# Editing a nanobody against a response regulatory domain

The nanobody covered a patch of helices and loops on its target, a response regulatory domain-containing protein, where leucine, methionine and phenylalanine side chains lay among lysines and aspartates. Every structure and effect on binding described here came from computation rather than experiment.

Target sequence: MLISNMIRRIHVLEDDSDIRDVIEYLLKDEGYELQLSSSFSELKSKLKDSLPDLFLVDVMLPDGNGIEICTDLKNDMFTKHIPVIVMSANPRSKELSTQASADDYISKPFDVDDVVKRIDQLLDKKGTKANPGSTANEIA

Starting nanobody: QLQLVESGGGLVQAGGSLRLSCTASGSAFAMGWFRQGPGKEREFVAVILGASGPPYYVDSVKGRFTISRDNAKNTLYLQMNSLKSEDTAVYYCAAQEEFLSASAYWGKGTRVTVSS

Structure prediction before any mutation:
């Protein structure tokens, strides 16, 4: 995998600090830069500083629903091109995530290797061999 | 209503450079560039969120394009270097007054043609 000229940034929206810590260690070890939020309001505040290359969003949040947040991100002109993975312990959330145009879904409890694999696939589009010119056509 | 006026489009040879400008009638949370190539859908190019947020780019332009924002003049710029024929498009300035708003403001577009 070659991240063109920039480190890939992942925004993780998860209110459970133990899960956030696990994901942070996991993804930093894989070479990703992380932004972490424990609530929707915190996510909105941190997006003033930068957009991520991918959102990883838990469904159950203290001030919102991660599926509704996914819908909002996919309707926003400046974020709709950014992949969103929804995480949930509730299997009904998978269908709702698809209806909200989520790019992938992770069941809790999760396998850490599966999380990395799904993120890599969305950021690389075709495994580990990046083609910088080809990814622009999937935005719209 | 926020109004956006683009300028700077034109004809340029492959490998060349061009600088686009967009002046807004007022302040916006986010300002960015989209483009629509022949027979293609409009695609995201670059954005700056907030008054001083770092820029974000689509992969195909990283390292070649630089977006910048002059908040005192409500003006957004796109410096385009190392232009390729696939960069040929109408470039649209876009703005959003609040994050996660469904409404958006668009300029009329400025045409960039990259000749081989």
């Amino acid at each position: 995998m070659l991240i063109s000229n920039m480190i890939r940034r992942i925004h993780v929206l998860e209110d459970d600090s133990d899960i956030r810590d696990v994901i942070e260690y996991l993804l930093k070890d894989e070479g990703y830069e992380l932004q972490l939020s424990s609530s929707f309001s915190e996510l909105k505040s941190k997006l003033k500083d930068s957009l991520p290359d991918l959102f990883l969003v838990d469904v159950m949040l203290p001030d919102g629903n991660g599926i509704e947040i996914c819908t909002d991100l996919k309707n926003d002109m400046f974020t709709k091109h950014i992949p969103v993975i929804v995480m949930s312990a509730n299997p009904r959330s998978k269908e709702l995530s698809t209806q909200a145009s989520a790019d992938d879904y992770i069941s809790k409890p999760f396998d850490v290797d599966d999380v990395v694999k799904r993120i890599d696939q969305l950021l690389d589009k075709k495994g580990t061999k990046a083609n910088p010119g080809s990814t622009a056509n999937e935005i719209a | 209503q926020l109004q956006l006026v683009e300028s700077g489009g034109g004809l340029v040879q492959a490998g060349g450079s061009l600088r686009l400008s967009c002046t807004a009638s007022g302040s916006a949370f986010a300002m960015g560039w989209f483009r629509q190539g022949p027979g293609k859908e409009r695609e995201f190019v670059a954005v700056i969120l907030g008054a001083s947020g770092p820029p974000y780019y689509v992969d195909s332009v990283k390292g070649r394009f630089t977006i910048s924002r002059d908040n005192a003049k409500n003006t957004l710029y796109l410096q385009m270097n190392s232009l390729k024929s696939e960069d040929t498009a109408v470039y649209y300035c876009a703005a959003q007054e609040e994050f996660l708003s469904a409404s958006a403001y668009w300029g009329k577009g400025t045409r960039v043609t990259v000749s081989s």

Residues are numbered sequentially along each chain, not by an antibody scheme. Each design was made from the running best, initially the starting nanobody.

## 1. L49T+Y56V

Binder Leu49 and Tyr56 both rested against target Leu51, and the tyrosine also reached target His81. What L49T+Y56V did to predicted binding, relative to the running best, was reduce it. Thr49 added hydrogen bonds to the target backbone at Leu47, Asp49 and Ser50, while Val56 kept Leu51 but lost His81. Losing the aromatic ring may have outweighed the new bonds, although the edits were not separated.

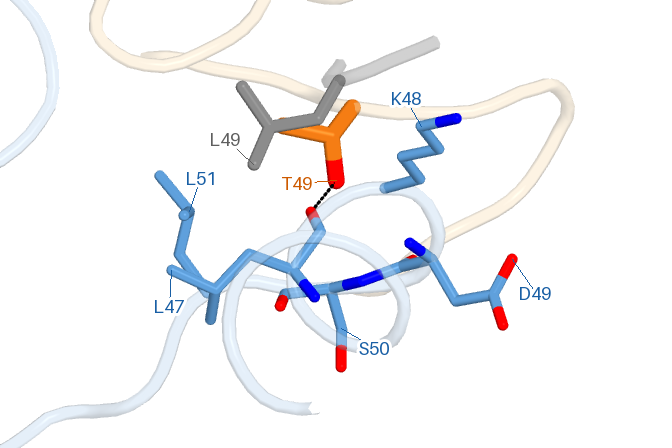
L49T is shown beside target Leu47 to Leu51, with the old side chain gray, the new one orange and target residues blue. Dashes in these pictures mark polar contacts in a single prediction; a bond that most other predictions lack is treated as absent in the text.

## 2. G32V

Binder Gly32 only grazed target Phe78. In terms of predicted binding, G32V was a step backward from the running best. The variant could not be placed on the target with confidence, so its contacts were unknown. One possibility is that valine filled space needed by the Phe78 ring.

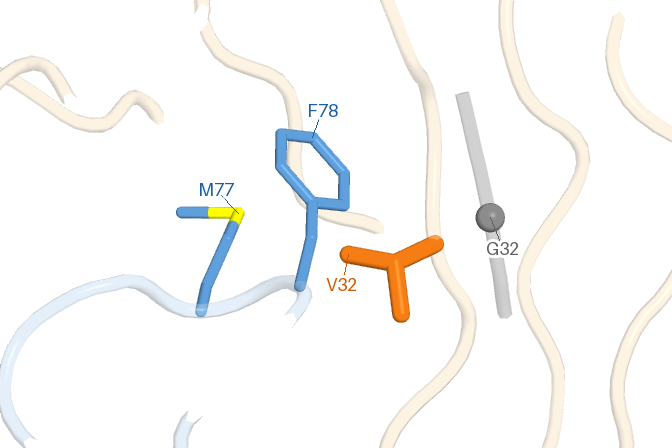
G32V is shown with target Met77 and Phe78.

## 3. F99V

Binder Phe99 lay against target Leu47 and Thr79. The F99V variant's affinity was estimated to be higher than that of the running best, and the edit was carried forward. Val99 kept only Leu47, but binder Leu49, Lys62 and Gln96 gained contacts with target Ser50, Asn5 and Met77, respectively. A smaller hydrophobic side chain may have let the rest of the nanobody settle closer.

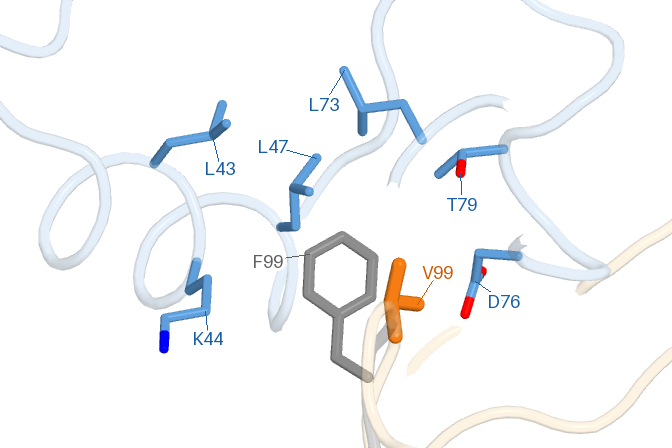
F99V is shown with target residues including Lys44, Leu47 and Thr79.

## 4. V47I

Binder Val47 touched target Phe78. Lengthening it through V47I tended to worsen modelled binding. Ile47 reached target Leu51 as well as Phe78, but binder Phe44 lost Phe78 and binder Lys62 lost target Asn5. The extra carbon probably disturbed an already close fit around the target ring.

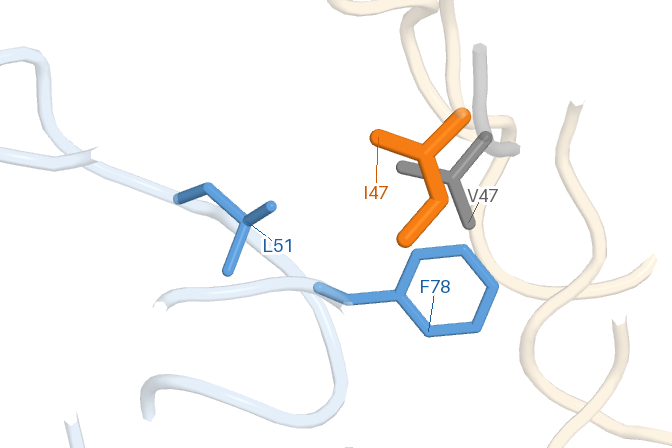
V47I is shown with target Leu51 and Phe78.

## 5. L49I+L100Q

Binder Leu49 contacted target Ser50 and Leu51. Binder Leu100 sat among target Phe40, Lys44, Leu47, Asp72, Leu73 and Asp76, with a backbone hydrogen bond to the last. Grafting L49I+L100Q onto the running best greatly loosened its predicted grip. No reliable bound arrangement emerged. A polar amide would plausibly suit this largely hydrophobic pocket poorly, but this design alone could not assign the loss to either edit.

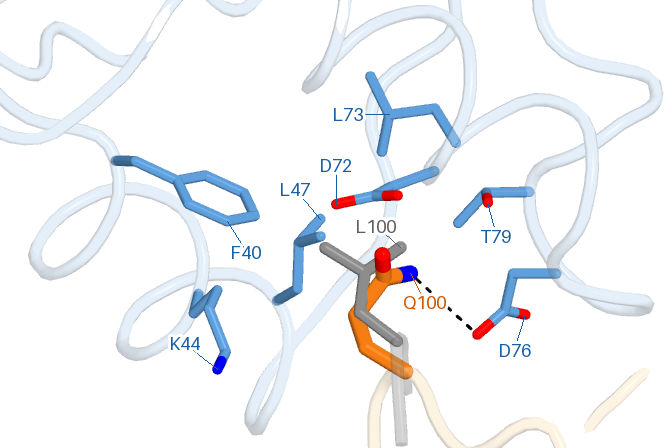
L100Q is shown with target residues including Phe40, Leu47 and Leu73.

## 6. A30R+Q96S

Binder Ala30 touched target Phe78, while binder Gln96 hydrogen-bonded to target Asp76 and lay against Met77 and Phe78. The predicted effect of A30R+Q96S was to improve binding, and both edits joined the running best. Arg30 formed a salt bridge with Asp76, both new residues touched Phe78, and binder Val99 gained target Lys44 and Lys48. Arginine may have been a better partner for the aspartate, with serine making room, but neither edit was tested alone.

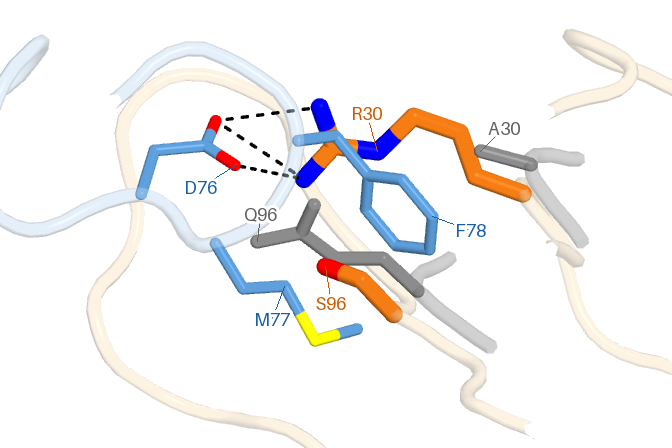
A30R+Q96S is shown with target Asp76, Met77 and Phe78.

## 7. S101H

Binder Ser101 made only glancing contact with target Asn75 and Asp76. In terms of computed binding, S101H fell behind the running best. His101 found no stable partner, and binder Ser96 lost target Phe78. The bulkier ring may have unsettled the binder loop carrying both residues.

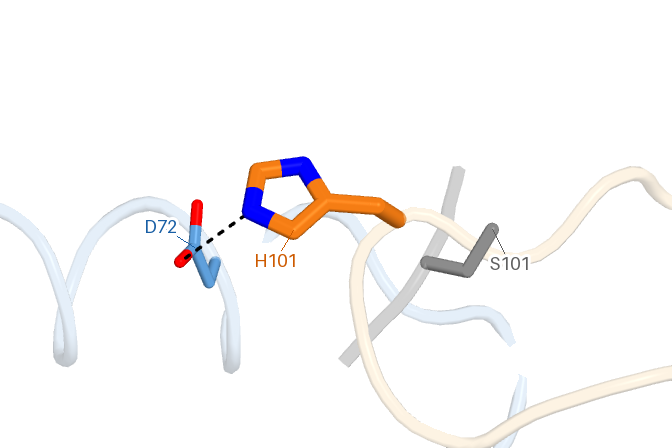
S101H is shown with target Asp72.

## 8. R30A+L49F+P54S

Binder Arg30 paired with target Asp76 and touched Phe78, binder Leu49 lay along target Asp49 to Leu51, and binder Pro54 brushed Asp49. The affinity of R30A+L49F+P54S was estimated to be lower than that of the running best. Ala30 kept Phe78 without the salt bridge, Phe49 met target Lys48 and Leu51, and Ser54 bonded to Asp49 backbone to backbone. Binder Tyr56 traded its hydrogen bond to Leu51 for one to target Asp53. The missing salt bridge was a plausible cause, though not an isolated one.

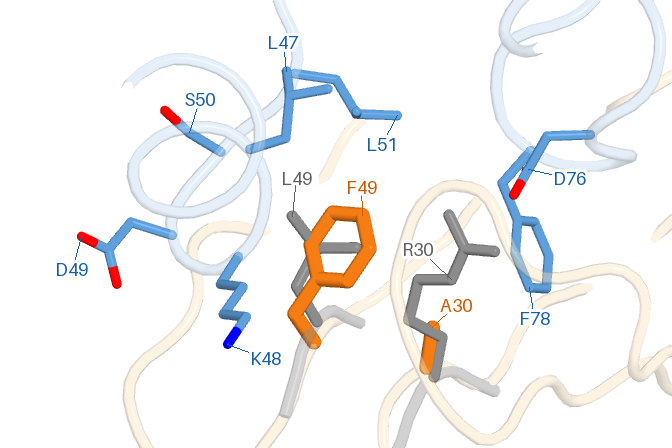
R30A and L49F are shown with target Leu47 to Leu51, Asp76 and Phe78.

## 9. R30F+P54K+V99T

Binder Arg30 engaged target Asp76 and Phe78, Pro54 skimmed target Asp49, and Val99 contacted target Lys44, Leu47 and Lys48. The combination R30F+P54K+V99T worsened predicted binding sharply. Phe30 touched target Leu51 and Phe78 but could form no salt bridge, Lys54 sat near the like charge of target Arg9, and Thr99 merely grazed Asp76. Poorer charge pairing and lost hydrophobic contact probably added up.

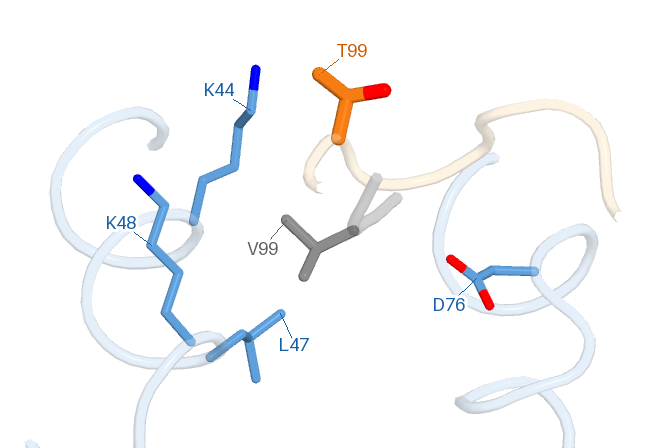
V99T is shown with target Lys44, Leu47, Lys48 and Asp76.

## 10. Y56F+L100K

Binder Tyr56 lay on target Ser50 and Leu51 and hydrogen-bonded to the Leu51 backbone, while binder Leu100 filled the pocket by target Phe40. Grafting Y56F+L100K onto the running best loosened its modelled grip severely. The nanobody shifted, and Lys100 kept only target Asp72, forming a salt bridge. Phe56 touched target Leu51 and His81 but lacked the hydrogen-bonding hydroxyl. The new charge pair apparently could not repay the lost packing and hydrogen bond.

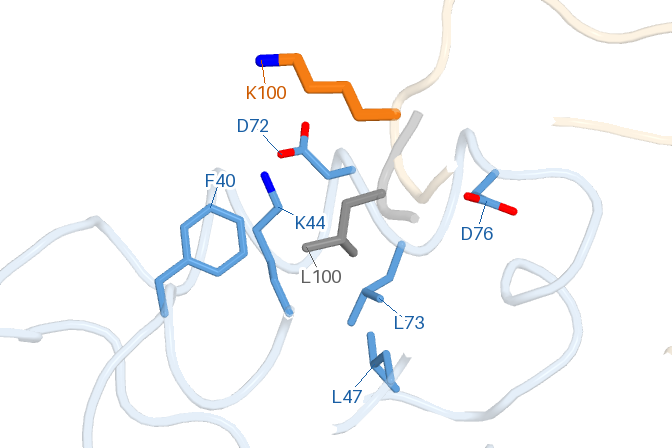
L100K is shown with target residues including Phe40, Asp72 and Leu73.

## 11. L49I

Binder Leu49 ran alongside target Asp49, Ser50 and Leu51. What L49I did to predicted binding was essentially nothing, and leucine was retained. Ile49 contacted target Lys48 and Leu51, suggesting that a similar aliphatic side chain served equally well. This pointed to L100Q as the main liability in design 5, although the background had since changed.

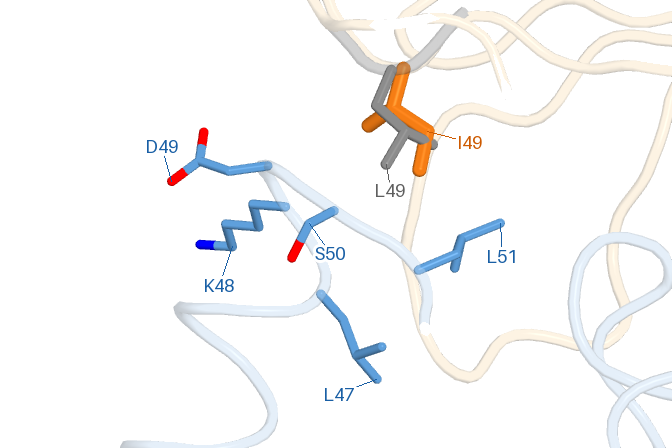
L49I is shown with target Leu47 to Leu51.

## 12. P55T+S103E+A104G

Binder Pro55 and Ser103 had no persistent target contact, and binder Ala104 touched target Met77. In terms of predicted binding, P55T+S103E+A104G was an improvement, and it became the running best. Thr55 and Glu103 also lacked stable partners, and Gly104 scarcely reached Met77. The contacts did not explain the gain.

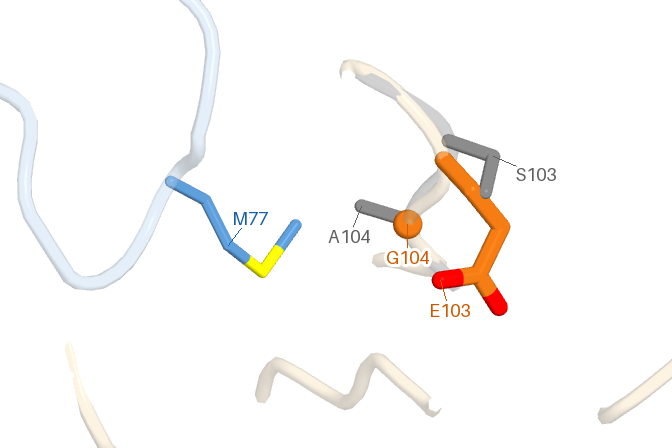
S103E and A104G are shown with target Met77.

## 13. V47F+L49N+S96I

Binder Val47, Leu49 and Ser96 now touched target Phe78, Ser50 and Met77, respectively. The V47F+L49N+S96I variant's affinity was estimated to be far below that of the running best. Phe47 spread across target Lys48, Ser50, Leu51 and Phe78, Asn49 bonded to the Lys48 backbone, and Ile96 met Met77 and Phe78. However, the nanobody moved, and its Arg30 lost the salt bridge to target Asp76. Added bulk near Phe78 may have displaced it.

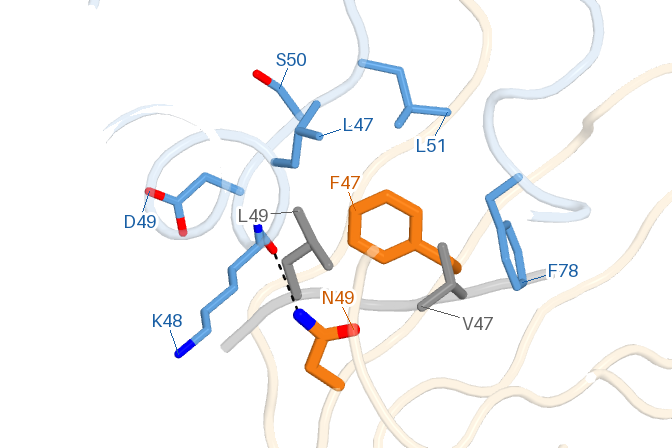
V47F and L49N are shown with target Leu47 to Leu51 and Phe78.

## 14. F29D+R30E+V99Q

Binder Phe29 leaned on target Lys48, Arg30 paired with target Asp76, and Val99 covered target Lys44, Leu47 and Lys48. Taken together, F29D+R30E+V99Q greatly worsened computed binding. In a shifted complex, Asp29 had no lasting contact and Glu30 lay near the negative Asp76, although Gln99 hydrogen-bonded to the target backbone at Leu47 and Lys48. Charge repulsion and reduced hydrophobic surface were likely contributors.

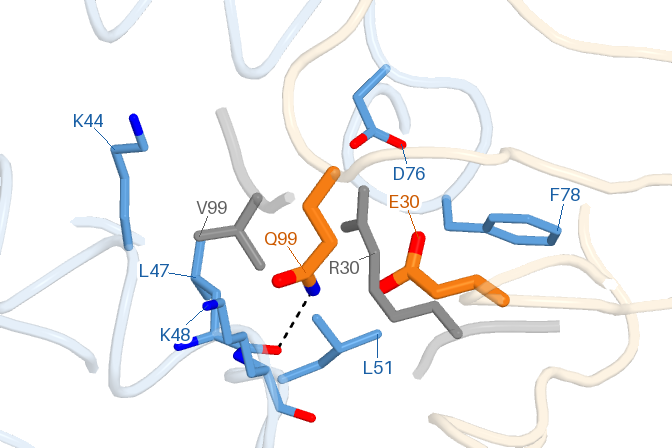
R30E and V99Q are shown with target residues including Leu47, Lys48 and Asp76.

## 15. L49N+Y56M+A94F

Binder Leu49 touched target Ser50, Tyr56 held target Ser50 and Leu51, and Ala94 sat against target Met77. Adding L49N+Y56M+A94F to the running best was predicted to weaken its grip greatly. The nanobody changed position, with Asn49 bonding to the backbone of target Leu47, Met56 touching target Leu51 and Ile82, and Phe94 touching target Met77 and Phe78. Crowding by the new ring or loss of the tyrosine hydrogen bond could have been responsible.

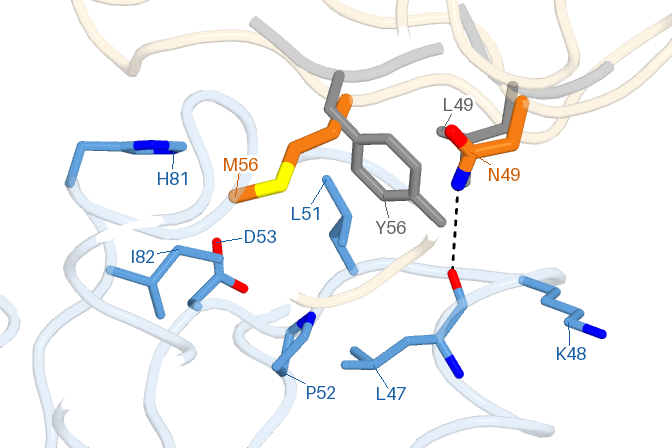
L49N and Y56M are shown with target residues including Leu47, Leu51 and Ile82.

## 16. L49R+V99E

Binder Leu49 contacted target Ser50, and binder Val99 rested on target Lys44, Leu47 and Lys48. What L49R+V99E did to modelled binding was reduce it steeply. Arg49 lay against the similarly charged Lys48, and Glu99 touched Leu47 and Lys48 without forming a salt bridge. Binder Tyr56 swapped its hydrogen bond from target Leu51 to Asp53. Despite its lysines, this stretch of the target seemed to prefer nonpolar partners.

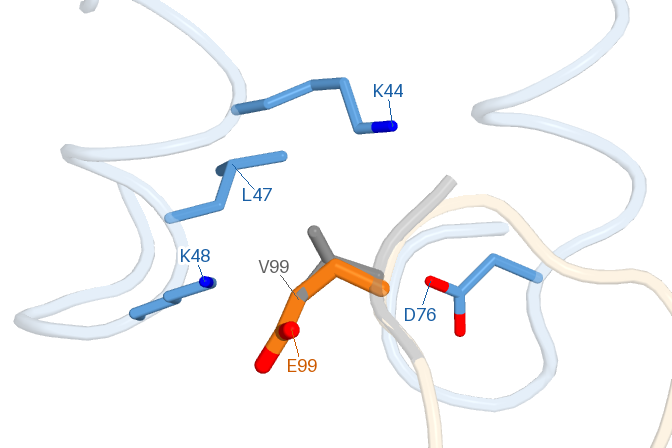
V99E is shown with target Lys44, Leu47, Lys48 and Asp76.

## 17. V47W+V99Y+L100Y

Binder Val47 touched target Phe78, Val99 lay on the target helix around Leu47, and Leu100 occupied the adjoining pocket. In terms of predicted binding, V47W+V99Y+L100Y was a large step backward. The complex was too uncertain for contacts to be assigned. Three large aromatic side chains probably exceeded the available space.

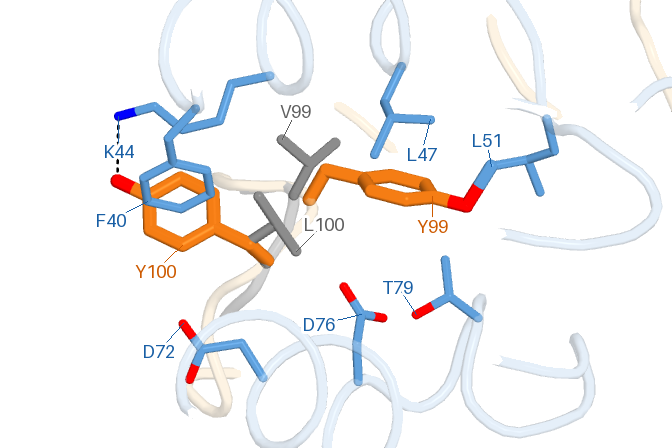
V99Y and L100Y are shown with target residues including Phe40, Lys44 and Leu47.

## 18. Y56W+S101Q

Binder Tyr56 contacted target Ser50 and Leu51 and bonded to the Leu51 backbone, while binder Ser101 brushed target Asn75 and Asp76. The affinity of Y56W+S101Q was estimated to be much lower than that of the running best. Trp56 and Gln101, both larger than the residues they replaced, made the same contacts, leaving the loss unexplained.

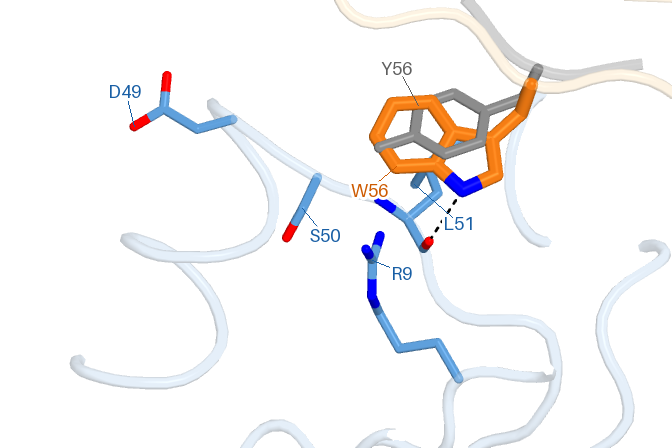
Y56W is shown with target Arg9, Asp49, Ser50 and Leu51.

## The final design and the target's preferences

The best overall was design 12, carrying A30R+P55T+Q96S+F99V+S103E+A104G. Its interface was modelled with confidence, and it was predicted to bind far better than the starting nanobody.

Final nanobody: QLQLVESGGGLVQAGGSLRLSCTASGSAFRMGWFRQGPGKEREFVAVILGASGPTYYVDSVKGRFTISRDNAKNTLYLQMNSLKSEDTAVYYCAASEEVLSAEGYWGKGTRVTVSS

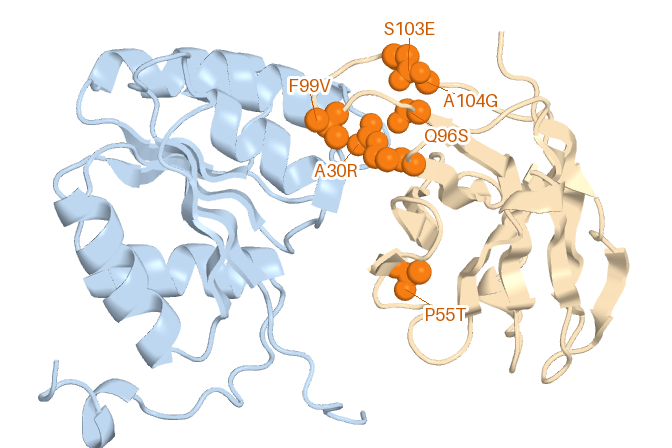
The final complex is shown with the target pale blue, the binder pale orange and side chains that differ from the start as orange spheres.

The predictions favored a closely fitting hydrophobic face with a few well-placed polar groups. On the target helices, this meant binder Leu100 in the pocket lined by target Phe40, Leu47 and Leu73, with a compact nonpolar residue such as valine at binder position 99. Around target Met77 and Phe78, the binder supplied aromatic Phe34, Phe44 and Trp106, none of which was varied, beside the smaller Gly32, Val47, Ala94 and Ser96.

The favored designs also paired binder Arg30 with target Asp76, kept binder Tyr56 bonded to the backbone of target Leu51, and had leucine or isoleucine at binder position 49 and serine at 101. The predictions argued against extra bulk at binder positions 32, 47 and 101, polar or aromatic replacements at 99 and 100, and new like charges beside target Asp76 or Lys48. Only the comparisons at binder positions 32, 47, 49, 99 and 101 included single edits, so the other preferences were less certain.